Antibody Fv variants against 8-oxo-dGTP diphosphatase from Ligilactobacillus equi

Target sequence: MTNTQIRAVAAVIGDGQGRYLMGRRKTDRIAGGKWEFPGGKVEAGESLREALKREIWEELGDQVEIGNLVCSTINHDYPWGQVTISFFAASLSSHHLKQVAASEFIWDTPEKLLQLDVLPASRSVLEELNGG

Starting heavy and light chains: VH: QVQLQQSDAELVKPGASVKISCKASGYTFTRFPIHWAKQKPEQGLEWIGYIKPYNGDPKYNEKFKGKATLTADKSSSTAYMQLNSLTSEDSAVYFCKRALLDHWGQGTTLTVSS VL: DIQMTQSPASLSVSVGETVTITCRASENIDNKLAWYQQKQGKSPQLLVYAATNLADGVPSRFSGSGSGTQYSLKINSLQSEDFGSYYCQHSRRLPRTFGGGTRLEIK

Structure prediction before any mutation:
């Protein structure tokens, strides 16, 4: 029993008009600049939904209404264990969508978002939202 | 609970048209494409196309262009597939499926008989 | 169109055996491959997505593998409920073509 399991959550936030919110990972010296659905790691003692609400508040400063699970992605390629990302359908509570789309965030259709440098797990979800 | 409820089986004459419905519930209909597939008895599955409900934008397998027309009604959360100029080759079970995860309709059997 | 060649078309096997079903794509599909199980009279059910990931609730005796153009579904220690038809499908680009299917029957 030596495998480490990392659990993460992400919000597939839509506007009901065919656009979705993507965030750009903060640029740092090692990694960054890639796009993903907003979210983060699940902390000890949190449910998946609690973690997602916390992460969206931390990243966007907004409350989120969390819907159904959209999919889960499990990656077994790491020697230390696996990463599981649970994607949930979601809506933001406020009408401040323009402010959320600042330099670190963008609202667009899956077709346009797929032109960005999107992380693999989020790209897979976008491809399904786009129909393929 | 995500559900896709398809319309009942149809028995129709060659040359007619039929419209199969796929009513969605348990999620926001406009967020996910609806795919359609054909399965003839004792044969494999064929992908027909999908529709994006928020704007009614369909994409088709070239094999089914002119045969199938995909539409969506946002007010009723229902996707439709119309099949035209029916022949015995169109007799099959037709499925709708939501994008992402394993959400299928129960299937609609179409029988085209003279 | 990307063609999916699935083999074998049918297998007659006994409970407890191990089987492998294969799909070959006519071009690289970059692990964008799903496996479905279909019982008679029922809708297909997802077993594996992205070539290797088991869908929720799928028993661990199922596993997917492969890359590029060659993909396999392995079923260890078959159970009576595993008999039925199996299909692969790619999602690399449109149209999303299916393999021809494999009928798994009791010997």
């Amino acid at each position: 029993m030596t495998n480490t399991q990392i659990r993460a959550v992400a919000a597939v936030i839509g506007d009901g008009q065919g656009r979705y919110l993507m965030g750009r990972r903060k640029t740092d010296r090692i990694a960054g600049g890639k796009w993903e659905f907003p979210g983060g790691k699940v902390e000890a003692g949190e449910s998946l939904r609690e973690a997602l609400k916390r992460e969206i508040w931390e990243e966007l400063g907004d409350q989120v209404e969390i819907g159904n699970l959209v999919c889960s992605t499990i990656n077994h390629d790491y020697p230390w264990g696996q990463v599981t990302i649970s994607f949930f359908a979601a809506s933001l509570s406020s009408h401040h969508l323009k402010q959320v789309a600042a330099s670190e965030f963008i609202w667009d259709t899956p077709e346009k978002l797929l032109q960005l440098d999107v992380l693999p797990a989020s790209r897979s979800v976008l491809e399904e939202l786009n129909g393929g | 609970q995500v559900q896709l409820q398809q319309s009942d089986a149809e028995l129709v004459k060659p040359g007619a048209s039929v419209k199969i419905s796929c009513k969605a519930s348990g999620y926001t209909f406009t967020r996910f494409p609806i795919h359609w597939a054909k399965q003839k008895p004792e044969q494999g599955l064929e992908w027909i196309g999908y529709i994006k409900p928020y704007n009614g934008d369909p994409k088709y397998n070239e094999k089914f262009k002119g045969k199938a027309t995909l539409t969506a009604d946002k007010s009723s959360s229902t996707a439709y597939m119309q099949l035209n100029s029916l022949t015995s080759e169109d007799s099959a079970v037709y499925f709708c499926k939501r994008a992402l995860l394993d959400h299928w309709g129960q299937g609609t059997t179409l029988t085209v008989s003279s | 169109d990307i063609q999916m060649t699935q083999s074998p078309a049918s297998l007659s096997v006994s409970v407890g055996e191990t089987v492998t079903i294969t799909c070959r794509a006519s071009e690289n599909i970059d692990n964008k491959l799903a496996w479905y199980q279909q019982k008679q009279g029922k809708s297909p059910q997802l077993l594996v997505y992205a070539a290797t990931n088991l869908a929720d609730g799928v028993p661990s005796r199922f596993s997917g593998s492969g890359s590029g153009t060659q993909y396999s579904l392995k079923i260890n220690s078959l159970q009576s409920e595993d008999f039925g038809s199996y299909y692969c499908q790619h999602s690399r680009r449109l149209p999303r073509t299916f393999g021809g299917g494999t009928r798994l029957e009791i010997k």

The site on the target comprises strand residues Y20, N68, V70, C71, S72, I74 and A89, helical residues V125 and E127 to N130, and loop residues G14, G16 to G18, L69, G131 and G132. Numbering is sequential along each chain. Antibody residues are marked heavy or light, and unmarked residues are the target's. All structures and binding effects are computed estimates, untested by experiment. Each variant is built on the template, the best design so far.

Engineered into the starting template, heavy P to N at position 33 is predicted to loosen binding greatly. This CDR-H1 proline rests against L129. The variant yields no reliable pose, so its contacts cannot explain the loss.

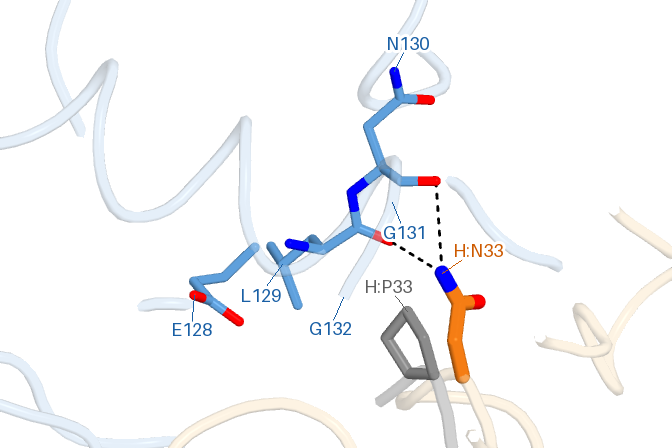
Heavy P to N at position 33 near target E128 to G132, with the old side chain gray, the new one orange and the target blue. Only one of the repeated predictions is pictured each time, with dashes for its possible hydrogen bonds; the description keeps to bonds found in a majority of the models.

The variant pairing heavy A to G at position 99 with light L to A at position 94 shows far poorer predicted binding. In the template, heavy A99 in CDR-H3 only grazes E128, and light L94 in CDR-L3 brushes G131 and G132. Both edits shrink side chains, but the resulting pose is uncertain and neither can be singled out.

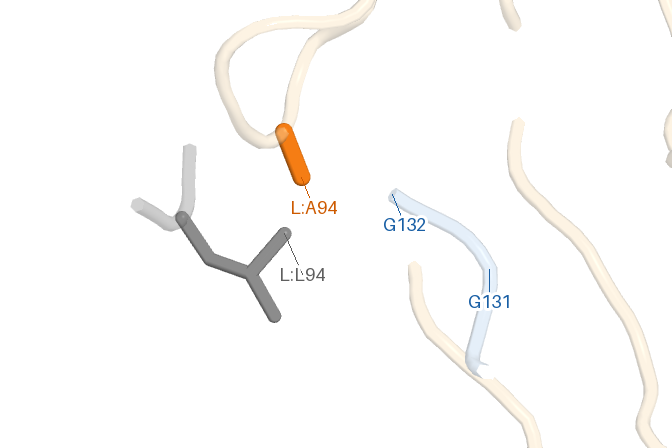
Light L to A at position 94, with target G131 and G132.

With heavy Y to R at position 54, the modeled interaction is severely undermined. The CDR-H2 tyrosine lies against Q17 and G18, while the arginine variant has no dependable placement. A flat ring may cover this loop better than a flexible, charged chain.

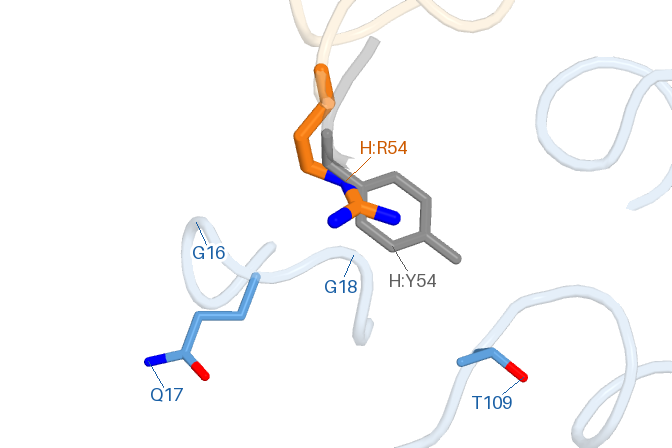
Heavy Y to R at position 54, with target G16 to G18 and T109.

Against the template, heavy A to L at position 99 loses heavily on predicted affinity. Leucine contacts E128 and G132 and makes a backbone hydrogen bond with E128, but the salt bridge from light R96 to E128 disappears. The added bulk may disturb that charge pair.

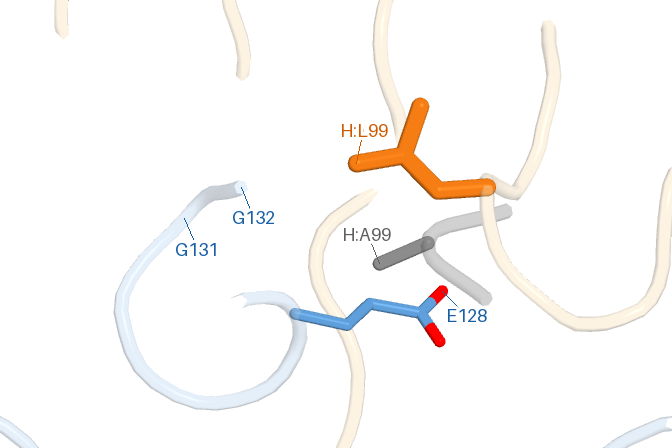
Heavy A to L at position 99 near target E128, G131 and G132, with the old binder overlaid on the new pose.

Engineered in together, heavy R to L at position 31 and heavy P to N at position 33 are predicted to tighten binding. Leucine gives up the arginine's hydrogen bonds to S91 and the A90 backbone, keeps the G14 contact and the backbone bond to Y20, and adds nonpolar contact with Y20. Asparagine hydrogen-bonds to the L129 backbone. Elsewhere, heavy Y50 gains a bond to the G132 backbone and heavy L101 reaches L69, while heavy K52 loses contacts with N130.

The same asparagine fares badly alongside heavy R31, so its effect appears to depend on position 31. The leucine is never tried alone. The pair is carried forward as the new template.

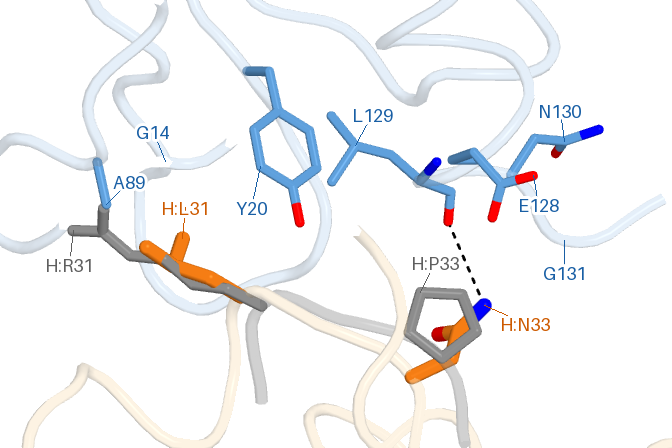
Heavy R to L at position 31 and P to N at position 33, with target residues including G14, Y20 and L129.

The variant with heavy L to F at position 31 and heavy N to P at position 33 shows essentially unchanged predicted binding. Phenylalanine extends the contact to A89 and A90, while proline trades the hydrogen bond to L129 for packing. Heavy K52 regains its N130 contacts, but heavy Y50 and light L94 let go of G132. The gains and losses may cancel, and the template stays.

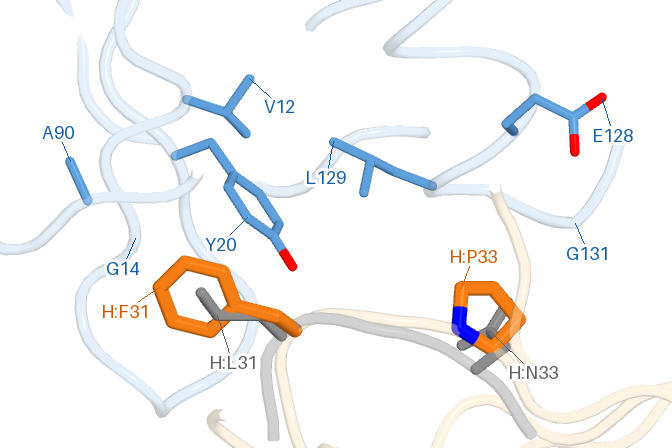
Heavy L to F at position 31 and N to P at position 33, with target residues including Y20, A90 and L129.

With heavy A to E at position 99, the predicted interaction is badly undermined. Where alanine hardly meets E128, glutamate presses a like charge against it. Light S91 gains a hydrogen bond to E128, but heavy Y50 and light L94 lose G132. Repulsion probably contributes, and the leucine result suggests that bulk is also unwelcome here.

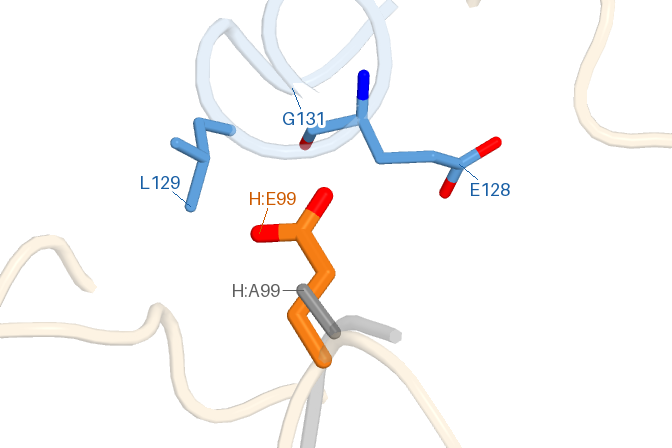
Heavy A to E at position 99, with target E128, L129 and G131.

Against the template, heavy L to F at position 100 wins on predicted affinity. This CDR-H3 leucine touches V70, E128 and L129. Phenylalanine keeps those contacts, adds C71 and V125, and makes a backbone hydrogen bond with E128, against which heavy A99 now settles too. The ring seems to fill the largely nonpolar patch between strand and helix more completely. The edit joins the template.

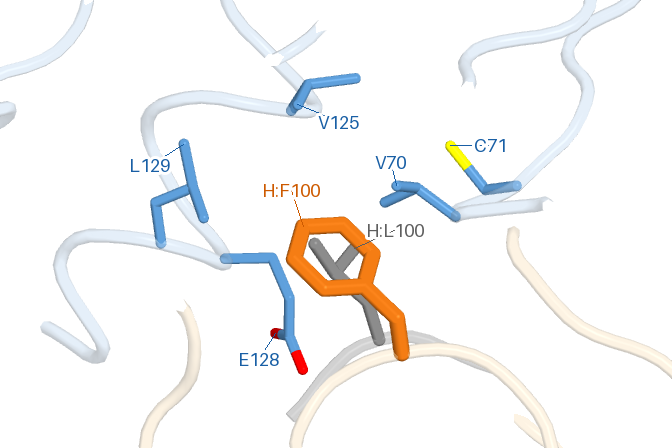
Heavy L to F at position 100, with target V70, C71, V125, E128 and L129.

Introduced together, heavy F to M at position 100 and heavy L to Y at position 101 are expected to loosen binding. Methionine loses C71 and the bond to E128, and heavy A99 slips from E128. Tyrosine only skims V70, C71 and E128, whereas leucine sits snugly against L69, V70 and C71. New contacts from heavy R98 to N68 and light Y49 to C71 apparently do not compensate. Either edit could be responsible.

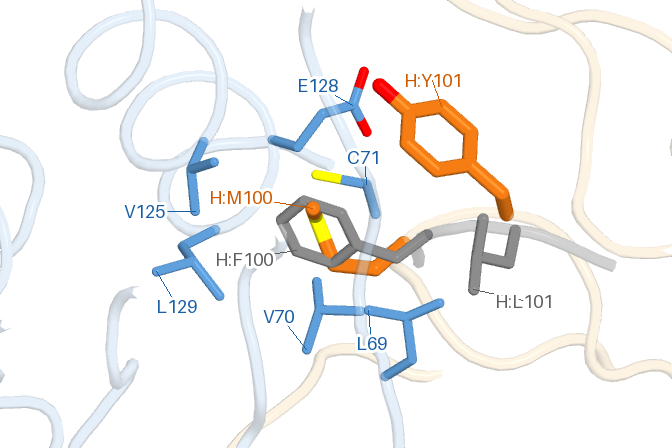
Heavy F to M at position 100 and L to Y at position 101, with target L69 to C71, V125, E128 and L129.

The heavy G to A variant at position 26 shows about the same predicted binding. A faint CDR-H1 contact with N68 becomes a backbone hydrogen bond, while heavy T30 loses G16. The edit is not kept.

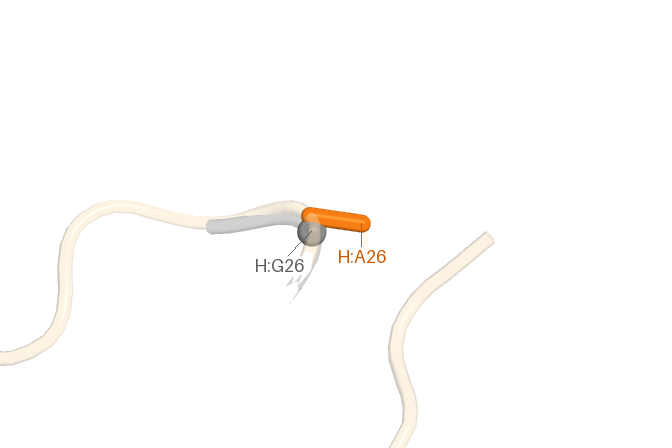
Heavy G to A at position 26, with no target residue close enough to draw.

With heavy T to I at position 28 and heavy F to L at position 100, the modeled interaction is weakened. The CDR-H1 threonine has no lasting target contact, and isoleucine just brushes S91. Leucine forfeits C71 and the bond to E128, while heavy T30 and heavy A99 lose G16 and E128, respectively. Given the earlier comparison at position 100, removing the ring is the likelier cause.

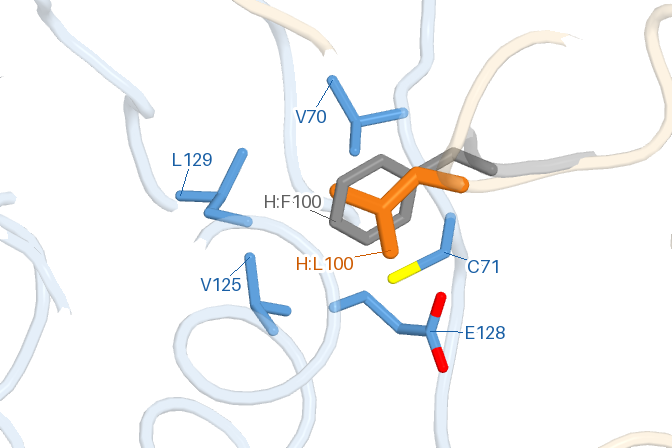
Heavy F to L at position 100, with target V70, C71, V125, E128 and L129.

Against the template, heavy Y to F at position 27 with light L to Y at position 94 loses on predicted affinity. Either ring at heavy position 27 scarcely reaches N68. Light Y94 keeps the leucine's G132 contact and adds packing and a hydrogen bond at G131, but light R96 and heavy Y50 lose their bonds to the backbone of G131 and N130, respectively. Tyrosine may disrupt this network, although neither edit is isolated.

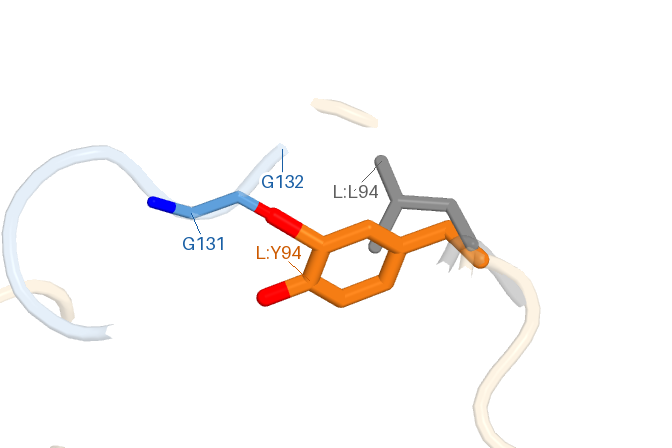
Light L to Y at position 94, with target G131 and G132.

Engineered into the template, heavy G to Y at position 26 is predicted to preserve binding. Both residues make only glancing contact with N68, suggesting that the ring finds little to engage. The template is unchanged.

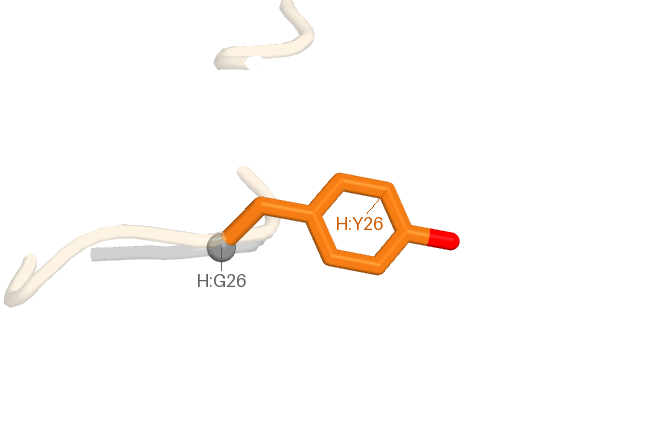
Heavy G to Y at position 26, with no target residue near enough to show.

The heavy Y to L variant at position 54 shows much poorer predicted binding. Leucine contacts N130 instead of Q17 and G18, and the pose shifts. Heavy L31 loses its bond to Y20 and moves to L129 and N130, heavy F32 picks up E128, and heavy V2 and heavy T30 release N68 and G16. Together with the arginine result, this suggests that tyrosine helps hold the antibody in position.

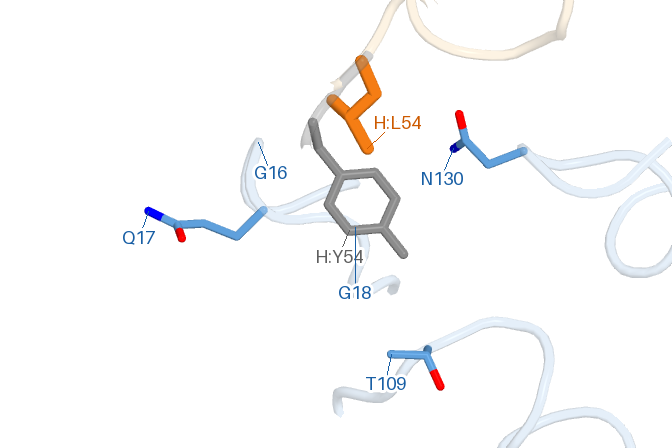
Heavy Y to L at position 54, with target G16 to G18, T109 and N130.

The best design carries three heavy-chain edits: R to L at position 31, P to N at position 33 and L to F at position 100. Its interface is modeled with confidence, and its predicted binding is far better than that of the starting design.

Final heavy and light chains: VH: QVQLQQSDAELVKPGASVKISCKASGYTFTLFNIHWAKQKPEQGLEWIGYIKPYNGDPKYNEKFKGKATLTADKSSSTAYMQLNSLTSEDSAVYFCKRAFLDHWGQGTTLTVSS VL: DIQMTQSPASLSVSVGETVTITCRASENIDNKLAWYQQKQGKSPQLLVYAATNLADGVPSRFSGSGSGTQYSLKINSLQSEDFGSYYCQHSRRLPRTFGGGTRLEIK

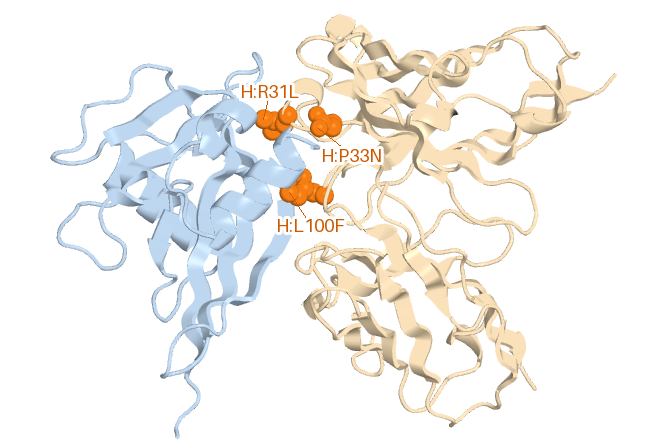
The final complex, with the target pale blue, the antibody pale orange and the changed side chains as orange spheres.

For this target, the predictions favor a nonpolar core over L69, V70, C71, V125 and L129, with phenylalanine at heavy position 100 supported by heavy F32 and heavy L101. They favor a hydrophobic residue at heavy position 31 against Y20, either leucine paired with heavy N33 or phenylalanine paired with heavy P33, and tyrosine at heavy position 54 over Q17 and G18. Around this core, the best model has light K32 and light R96 pairing with E127 and E128, and light Y49 bonding to the S72 backbone. Heavy N33, heavy Y50, heavy K52 and light R96 hydrogen-bond to the backbone from L129 to G132.

The predictions disfavor bulk or negative charge in place of heavy A99, arginine or leucine at heavy position 54, and heavy N33 while heavy R31 remains. Substitutions at light L94 and heavy L101 also fare poorly, though only in combination with other edits. Heavy position 26 tolerates alanine or tyrosine without predicted gain.